# Side-chain changes in an antibody Fv modeled against a LexA-type DNA-binding domain

The starting design is an antibody Fv that rests against a LexA repressor DNA-binding domain-containing protein from Symbiobacterium. All structures here are models, and every effect on binding is a prediction drawn from them.

Target: MTTSYADEALIDSLQRTNARLQEENRLLRQMLNLTPAQRRVYQAIAELEQELGYAPTLRQVADRAGLRSTATVHAHLQRLLQAGVIRRASRTVGYTTRGQAS

Starting design: VH: QVQLLESGGKLVKPGGSLRLSCAASGFIISMFYNIWIRQAPGKGLEWISYINISGDRIIYADSLMGRFTISRDNAKNSLYLQMNSLRTEDTAVYYCARALFELLSSGRLVRVMSHWGQGTLVTVSS VL: DIVMTQSPLSLPVTPGEPASISCRSSQSLVNSNGKNWLEWYLQKPGQSPQLLIYLASNRFSGVPDRFSGSGSGTDFTLKISRVEAEDAGVYYCMQSLLSPRTFGGGTKVEIK

Predicted starting complex, target first:
């Protein structure tokens, strides 16, 4: 049986969708797998921002989270960045132009 | 890959009720701040409510308190806005948005509304 | 609530020319850390709003460098150094200092 052009296009589309869903699944699992210590740091940031009216310093986060060292807070921040619950400022997201496919 | 999709907007009579949904994909909704914003036809944007990460702090715009309720269903990864006692001035496109902390080069964190849905239209008319 | 006032309401611009949009708040947007809690958003025709600038002058990820924010206290400005066709839309300032957050009335940038 000969595969038509339409069938090949459908197969390619399904393969792209599957790859996208697999990558999305991987990112969601990273969020779910945050350790209790990482979650505590994230919660401390949120609590302090609510109390202060602006985002806290690393020292303030350490004190709230019960951590002795801001280096430990920094390490947990790197894991929160990897999980996508906080984000480093970058040029890869945000602005869109009129007429772009999306 | 982060997307927010609002649904449930329709025509409703004054005094009626309506629940809007916002389905999150590419992220876990309870790990972020979630906001509802609306825009009346031909008008500007109005921030109307938010729910924090833990869900223990909810804020409404003063004029809407008591009629609207924000909530999340973590199992469905969705945000909701229950609207009761609807009035013609509630006619608007309703957007949901996600806010998160961005880490600046200075080492500071700032919370920004980085992702918005496409909106759903609610029309309140006789 | 903090009232945000924008001017002009409409701004026709020739492509390649600069544009400047003003936003004034009813009270200072400076908090105890000295930062100005002012954001700029663009809503292109038929689209949802998108963040351009936060903390008065910081460009959000992916925003072209032709956009710049400035100002302090109660007076803020968004500038576009060379307007492009895709910059058409309504620009909003928003204060992020107090809850509830409040938006300006918008400035419609039209390409002539």
């Amino acid at each position: 049986m000969t595969t038509s052009y339409a069938d090949e296009a459908l197969i390619d589309s399904l393969q792209r969708t599957n790859a996208r869903l697999q990558e999305e699944n991987r990112l969601l699992r990273q969020m779910l797998n945050l350790t209790p210590a990482q979650r505590r740091v994230y919660q401390a940031i949120a609590e302090l921002e609510q109390e202060l009216g602006y985002a806290p310093t690393l020292r303030q986060v350490a004190d709230r989270a019960g951590l002795r060292s801001t280096a430990t807070v920094h390490a947990h921040l790197q894991r929160l960045l990897q999980a996508g619950v906080i984000r480093r400022a970058s040029r890869t997201v945000g602005y869109t132009t009129r007429g772009q496919a999306s | 890959q982060v997307q927010l999709l609002e649904s449930g907007g329709k025509l409703v009579k004054p005094g009626g009720s309506l629940r809007l949904s916002c389905a999150a994909s590419g992220f876990i909704i309870s790990m972020f701040y979630n906001i509802w914003i609306r825009q009346a036809p031909g008008k500007g944007l109005e921030w109307i409510s938010y729910i924090n990460i833990s869900g223990d702090r909810i804020i409404y715009a003063d004029s809407l308190m008591g009629r609207f309720t924000i909530s999340r269903d973590n199992a469905k990864n969705s945000l909701y806005l229950q609207m009761n006692s609807l009035r013609t001035e509630d006619t608007a496109v309703y957007y949901c948005a996600r806010a998160l902390f961005e880490l600046l080069s200075s080492g500071r964190l700032v919370r920004v509304m980085s992702h918005w849905g496409q909106g759903t239209l609610v029309t309140v008319s006789s | 609530d903090i009232v945000m006032t924008q001017s002009p309401l409409s701004l026709p611009v020739t492509p390649g020319e600069p544009a400047s949009i003003s936003c004034r708040s009813s009270q200072s947007l400076v908090n105890s850390n000295g930062k100005n809690w002012l954001e700029w958003y663009l809503q292109k025709p038929g689209q949802s709003p998108q963040l351009l600038i936060y903390l008065a002058s910081n460009r959000f990820s992916g925003v072209p460098d032709r956009f710049s924010g400035s100002g302090s206290g109660t007076d803020f400005t968004l500038k576009i150094s060379r307007v492009e066709a895709e910059d058409a839309g309504v620009y909003y300032c928003m204060q992020s200092l107090l809850s509830p957050r409040t938006f300006g009335g918008g400035t419609k940038v039209e390409i002539k």

Residues are numbered sequentially along each chain. Heavy CDR-H3 pairs its backbone with target Arg87 and Ala89, lays Phe101 against the helix carrying target Ile45, and forms salt bridges from Glu102 to target Arg87 and from Arg111 to target Glu49. Heavy CDR-H1 covers target Met31, while light CDR-L1 surrounds target Tyr54. Each design modifies the template, meaning the best design so far.

## 1. Heavy L109F and light N33D

Heavy Leu109, in CDR-H3, touches target Ile45, and light Asn33 rests on target Tyr54. With heavy L109F and light N33D, the binder may well bind more avidly, according to the prediction, and this design becomes the template.

The pose shifts. Phe109 reaches target Ile45, Pro56, Thr57, Leu58, Val61 and Leu77 and forms a backbone hydrogen bond with Pro56, while heavy Gly107 pairs with target Leu58. Asp33 stays on Tyr54. The larger ring plausibly fills a hydrophobic pocket, although neither change is tested alone.

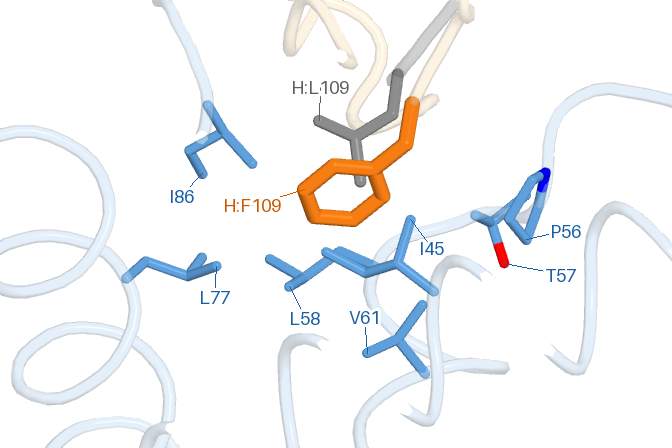
Heavy L109F near target Ile45, Pro56, Leu58, Val61 and Leu77, with the old side chain gray, the new one orange and target residues blue. Only one of the repeated predictions is pictured each time, with dashes for its possible hydrogen bonds; only those that persist from model to model count as bonds in the text.

## 2. Heavy M31D, F32Y, Y33F and N52S

Heavy Met31 and Phe32 lie on target Met31, with Phe32 also on Val85. Heavy Tyr33 grazes target Ala46 and Glu49, and heavy Asn52 hydrogen-bonds to target Gln50. Given these four changes, the binder is predicted to bind far less strongly.

Tyr32 gains a hydrogen bond to target Gly84, but both it and Asp31 lose target Met31, and Ser52 lets go of Gln50. These losses may outweigh the gain.

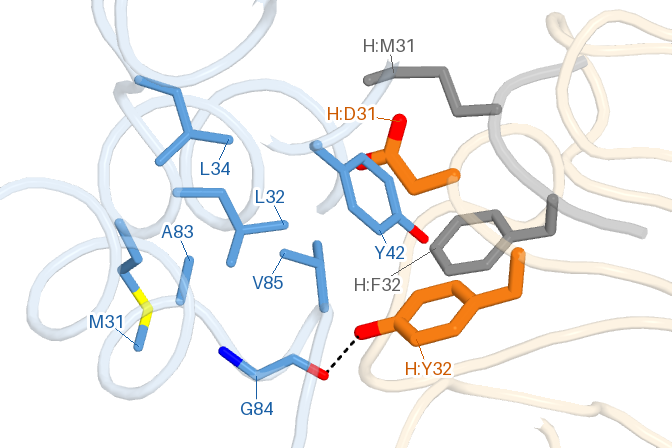
Heavy F32Y and M31D near target Met31, Tyr42, Gly84 and Val85.

## 3. Heavy I28T, S105N, F109L and M113L

Heavy Ile28 lies against target Met31 and Leu32, Phe109 occupies the pocket, and Ser105 and Met113 have no lasting contact. With these four replaced, the modeled binder appears to bind much less tightly.

Leu109 retains only target Ile45, heavy Gly107 loses its backbone pairing, and Thr28 merely brushes the target. Reduced hydrophobic burial at both sites is a likely cause.

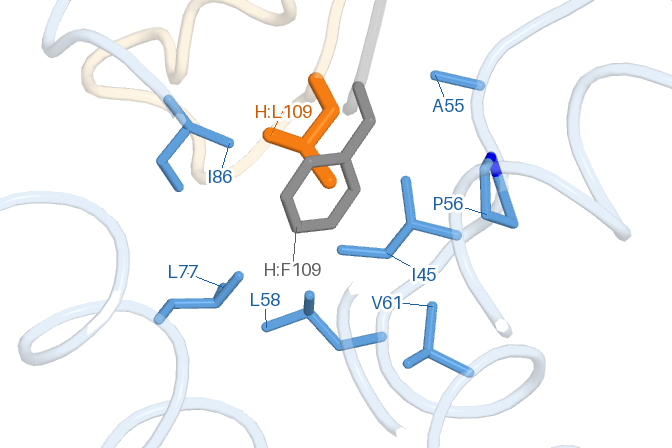
Heavy F109L near target Ile45, Pro56, Leu58, Val61 and Leu77.

## 4. Heavy V110E

Heavy Val110 lightly touches target Ala55. The V110E mutant should, by prediction, bind less avidly than the template.

Glu110 still grazes Ala55, but the pose shifts: heavy Arg108 and light Trp37 lose their packing on that residue, and light Asp33 leaves target Tyr54. A carboxylate without a charged partner probably suits this spot poorly.

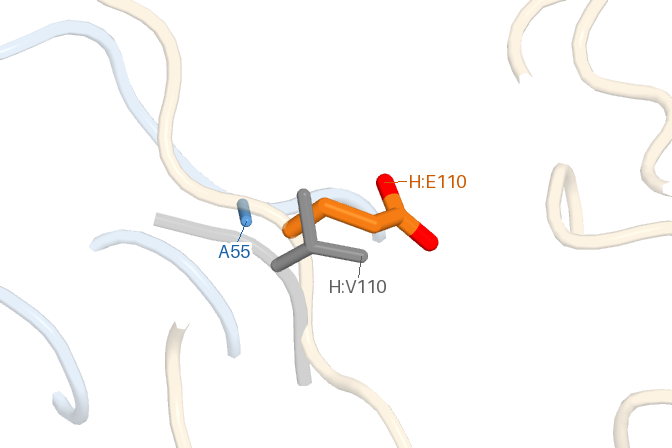
Heavy V110E beside target Ala55.

## 5. Heavy G26S, M31E, Y33H and S105E

Heavy Gly26 and Met31 hydrogen-bond through the backbone to target Glu24 and Tyr42, respectively; heavy Tyr33 and Ser105 touch little. With all four changed, predicted binding stays about level, and the template is retained.

Glu31 keeps the contacts with target Met31 and Tyr42 and adds a salt bridge to Arg39. Glu105 meets target Thr92, while Ser26 loses the Glu24 bond. Gains and losses may cancel.

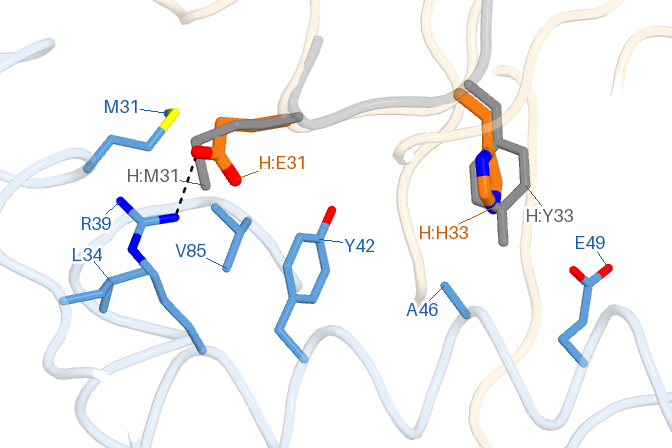
Heavy M31E and Y33H near target Met31, Arg39, Tyr42, Ala46 and Glu49.

## 6. Heavy F109N and light F60E

Heavy Phe109 sits in the pocket, and light Phe60 skims target Arg87. With heavy F109N and light F60E, the binder is expected to bind far less avidly.

No reliable pose emerges, so new contacts cannot be described. A small polar amide is probably ill suited to the pocket, though the light change may contribute.

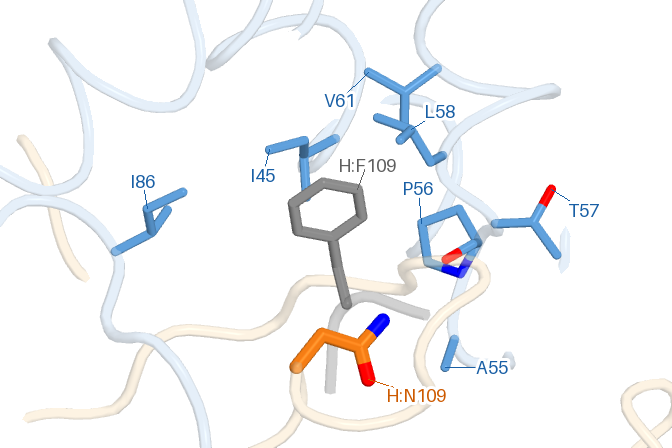
Heavy F109N laid onto the template's pose, near target Ile45, Pro56, Leu58 and Val61.

## 7. Heavy G26K and F109Y, light N31L and S32E

Besides the Glu24 bond of heavy Gly26 and the pocket contacts of Phe109, this design involves light Asn31, hydrogen-bonded to the backbone of target Gly53, and light Ser32, at the edge of target Tyr54. So altered, the binder is predicted to bind much less strongly.

Its placement is uncertain. Burying a tyrosine hydroxyl could be costly, and leucine lacks the amide of Asn31, but the causes cannot be separated.

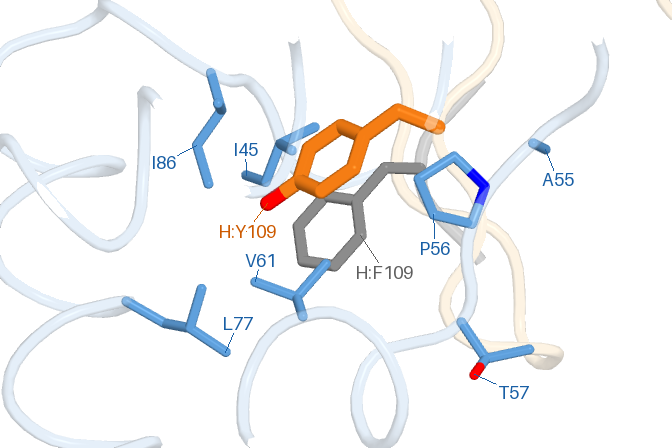
Heavy F109Y laid onto the template's pose, near target Ile45, Pro56, Val61 and Leu77.

## 8. Heavy F27G, light S32T, Y54V and S57K

Heavy Phe27 rests on target Met31. Light Ser32 and framework Tyr54 graze target Tyr54 and Ala89, respectively, and light Ser57 has no stable contact. With these changes, the binder appears in the models to bind far less tightly.

No dependable pose is found. Removing two aromatic rings might undermine the antibody's own loops as well as the interface.

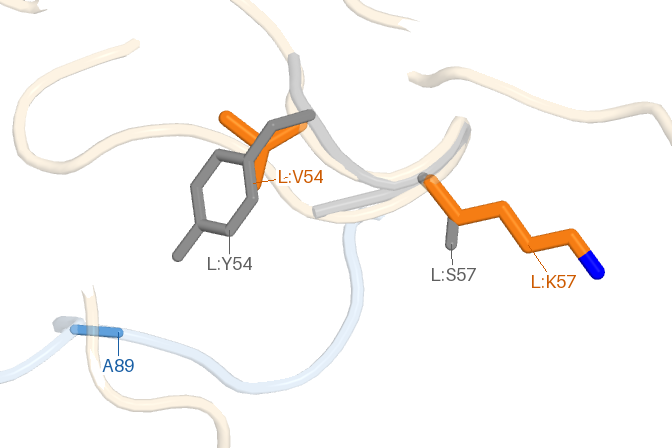
Light S57K and Y54V laid onto the template's pose, with target Ala89.

## 9. Heavy I53L

Heavy Ile53, in CDR-H2, leans on target Tyr42. The I53L mutant is expected to bind much as the template does, and is not carried forward.

Leu53 keeps Tyr42 and adds target Ala46, suggesting that either aliphatic shape fits.

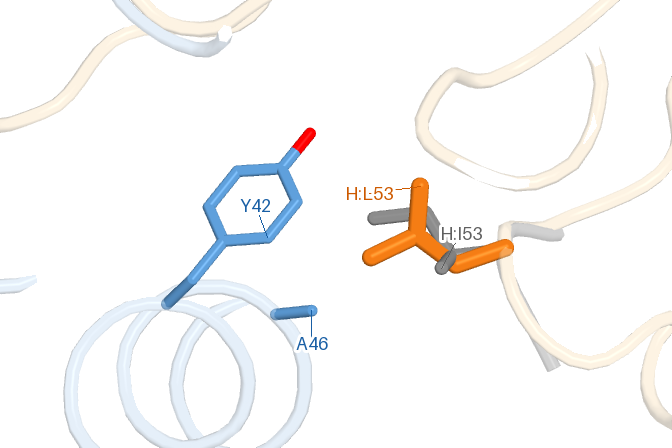
Heavy I53L beside target Tyr42 and Ala46.

## 10. Heavy F101N

Heavy Phe101 covers target Ile45, Ala46 and Glu49 and pairs its backbone with Arg87. With F101N, predicted binding goes down.

Asn101 preserves the backbone bond and the Ile45 contact but loses Ala46 and Glu49. This isolated change suggests that the broad ring matters for covering the helix.

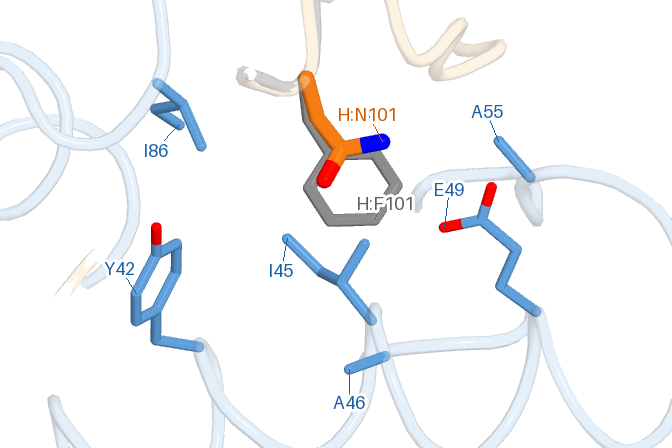
Heavy F101N near target Ile45, Ala46 and Glu49.

## 11. Heavy R57G and L103P, light S32P and S57T

Heavy Arg57 touches target Gln50, and heavy Leu103 pairs its backbone with target Arg87 and Ala89; the two light serines contribute little contact. With these four changes, the binder may well bind far less avidly, as modeled.

The pose is unresolved. Proline has no backbone amide hydrogen, so Pro103 could disrupt the strand pairing, though it is not tested alone.

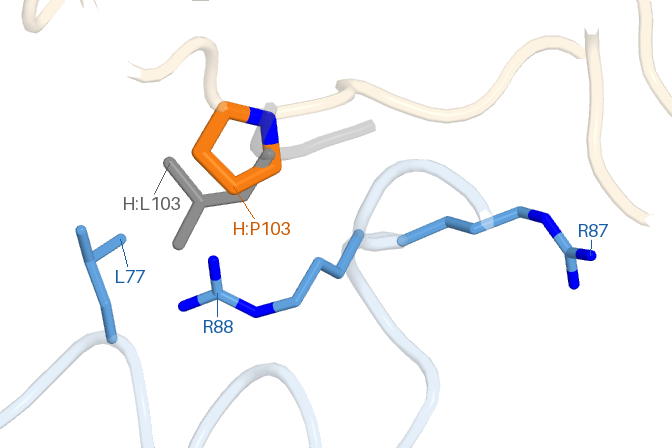
Heavy L103P near target Leu77, Arg87 and Arg88.

## 12. Heavy F101I and S105A

Heavy Phe101 lies on the Ile45 helix of the target, while Ser105 makes no regular contact. If changed by F101I and S105A, the binder is predicted to bind far less strongly.

Ile101 touches target Tyr42, Ile45, Ala46 and Ile86 but loses Glu49, and heavy Leu100 leaves Ile86. The contacts hardly explain so large a drop; hydrophobicity alone may not replace the flat ring.

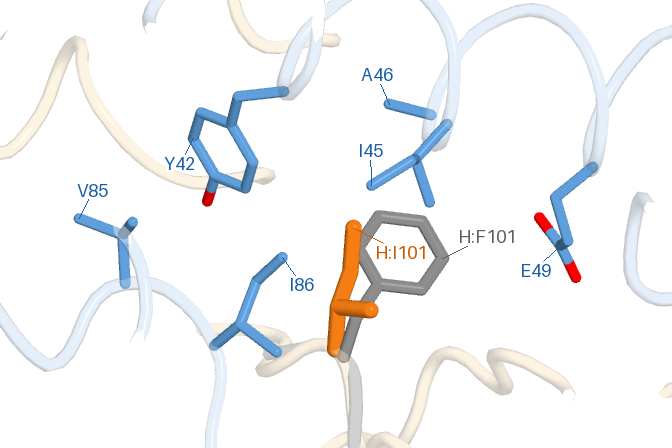
Heavy F101I near target Tyr42, Ile45, Ala46, Glu49 and Ile86.

## 13. Heavy G26K

Heavy Gly26 makes a backbone hydrogen bond to target Glu24. With G26K alone, the modeled binder appears to bind about as tightly, and the template stands.

Lys26 loses that bond and only brushes the helix. The bond thus seems dispensable, and the result of design 7 probably reflects its other changes.

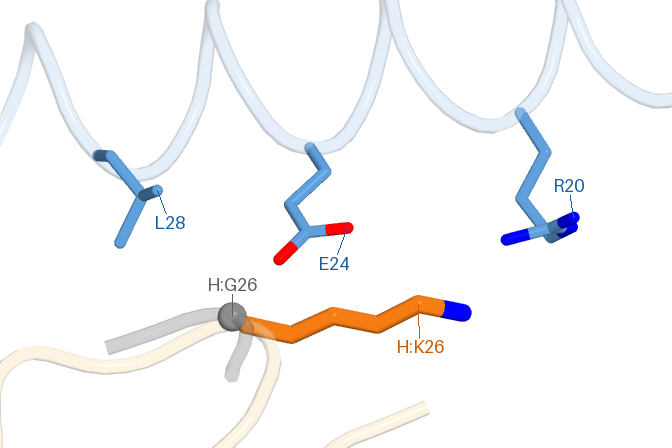
Heavy G26K near target Arg20, Glu24 and Leu28.

## 14. Heavy F101S, G107M and R108F, light D33W

Heavy Phe101 covers target Ile45, Gly107 pairs with target Leu58, and Arg108 hydrogen-bonds to the backbone of target Ala55. Light Asp33 touches target Tyr54. This mutant is expected to bind much less avidly than the template.

No trustworthy pose results. Several anchors are altered together, and the loss of the Phe101 ring is only one plausible cause.

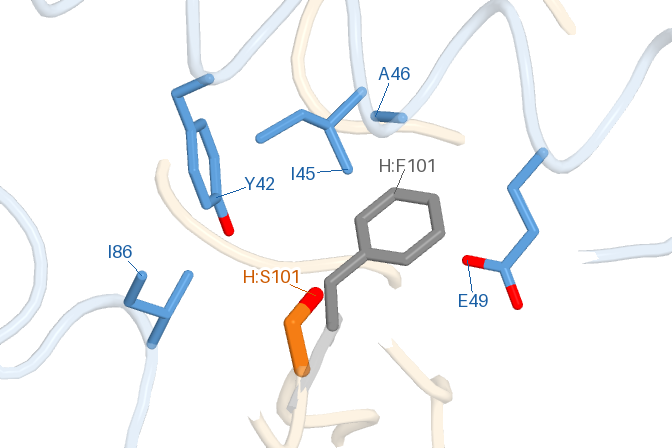
Heavy F101S near target Ile45, Ala46 and Glu49.

## 15. Heavy L104T

Heavy Leu104 makes glancing contact with target Ala89. With L104T, predicted binding goes up, and this design becomes the template.

Thr104 touches Ala89 just as lightly, so contacts do not explain the gain. A polar, β-branched residue may better suit this stretch of loop.

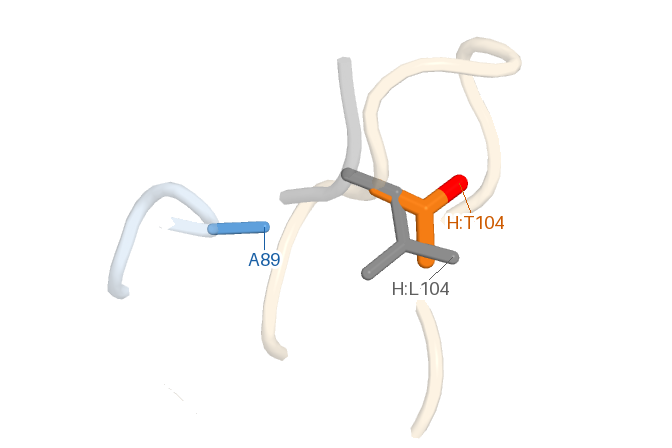
Heavy L104T beside target Ala89.

## 16. Light F60Y and S61W

Light Phe60 now rests on target Arg87, and light Ser61 skims target Arg87 through Ser90. With F60Y and S61W, the binder may well bind just as before, by prediction, and the template is kept.

Tyr60 hydrogen-bonds to Arg87, while Trp61 covers Arg87, Ala89 and Ser90 and bonds to the backbone of Arg88. Heavy Leu100 loses Arg87, however. Extra contact here brings no evident benefit.

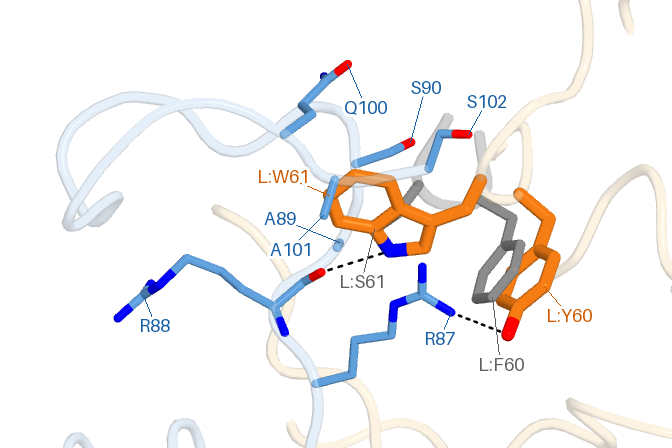
Light S61W and F60Y near target Arg87, Arg88, Ala89 and Ser90.

## 17. Heavy F32Y, R57Q and V112I, light W37Y

Heavy Phe32 lies on target Met31 and Val85, Arg57 now just reaches target Gln50, and Val112 has no persistent contact. Light Trp37 touches target Tyr54 and Ala55. Given these changes, the binder is predicted to bind more strongly, and the design becomes the template.

Heavy Tyr32 and light Tyr37 hydrogen-bond to the backbones of target Gly84 and Ala55, respectively, and Gln57 settles against Gln50. Unlike in design 2, Tyr32 keeps target Met31. Hydroxyls that add bonds while the rings stay packed are a plausible explanation, but no change is isolated.

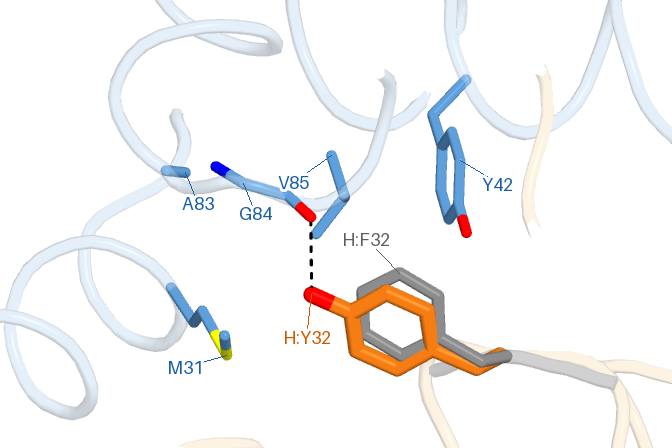
Heavy F32Y near target Met31, Gly84 and Val85.

## The final design and the target's preferences

Design 17 is the best overall, with a confidently modeled interface and far better predicted binding than the start. It carries heavy F32Y, R57Q, L104T, L109F and V112I, with light N33D and W37Y.

Final design: VH: QVQLLESGGKLVKPGGSLRLSCAASGFIISMYYNIWIRQAPGKGLEWISYINISGDQIIYADSLMGRFTISRDNAKNSLYLQMNSLRTEDTAVYYCARALFELTSSGRFVRIMSHWGQGTLVTVSS VL: DIVMTQSPLSLPVTPGEPASISCRSSQSLVNSDGKNYLEWYLQKPGQSPQLLIYLASNRFSGVPDRFSGSGSGTDFTLKISRVEAEDAGVYYCMQSLLSPRTFGGGTKVEIK

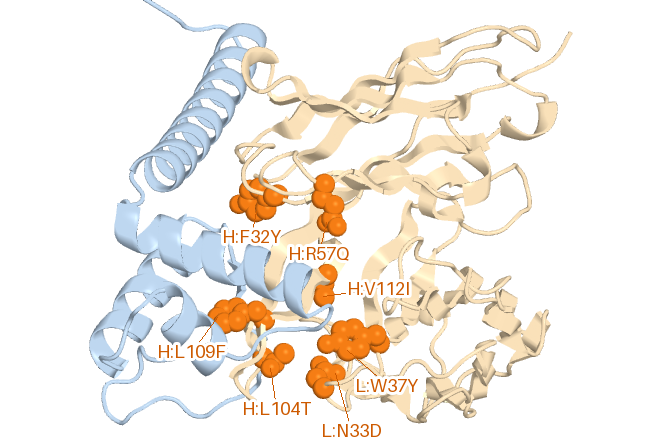
The final complex, with the target pale blue, the binder pale orange and side chains that differ from the start as orange spheres.

The predictions favor an interface built on heavy CDR-H3: phenylalanine at 109 in the pocket lined by target Ile45, Leu58, Val61 and Leu77, phenylalanine at 101 across Ile45, Ala46 and Glu49, and backbone pairing from 101, 103, 107 and 109. Heavy Glu102 and Arg111, never varied, supply salt bridges, and threonine is preferred to leucine at heavy 104.

Around this core, the models favor keeping target Met31 covered through heavy 28, 31 and 32, and keeping light CDR-L1 on target Tyr54. Tyrosines at heavy 32 and light 37 appear useful, though only tested in combination. Heavy 26 and 53 and light 60 and 61 tolerate the changes examined without other accompanying substitutions. The predictions argue against replacing either CDR-H3 phenylalanine, against glutamate at heavy 110 and, less certainly, against proline at heavy 103.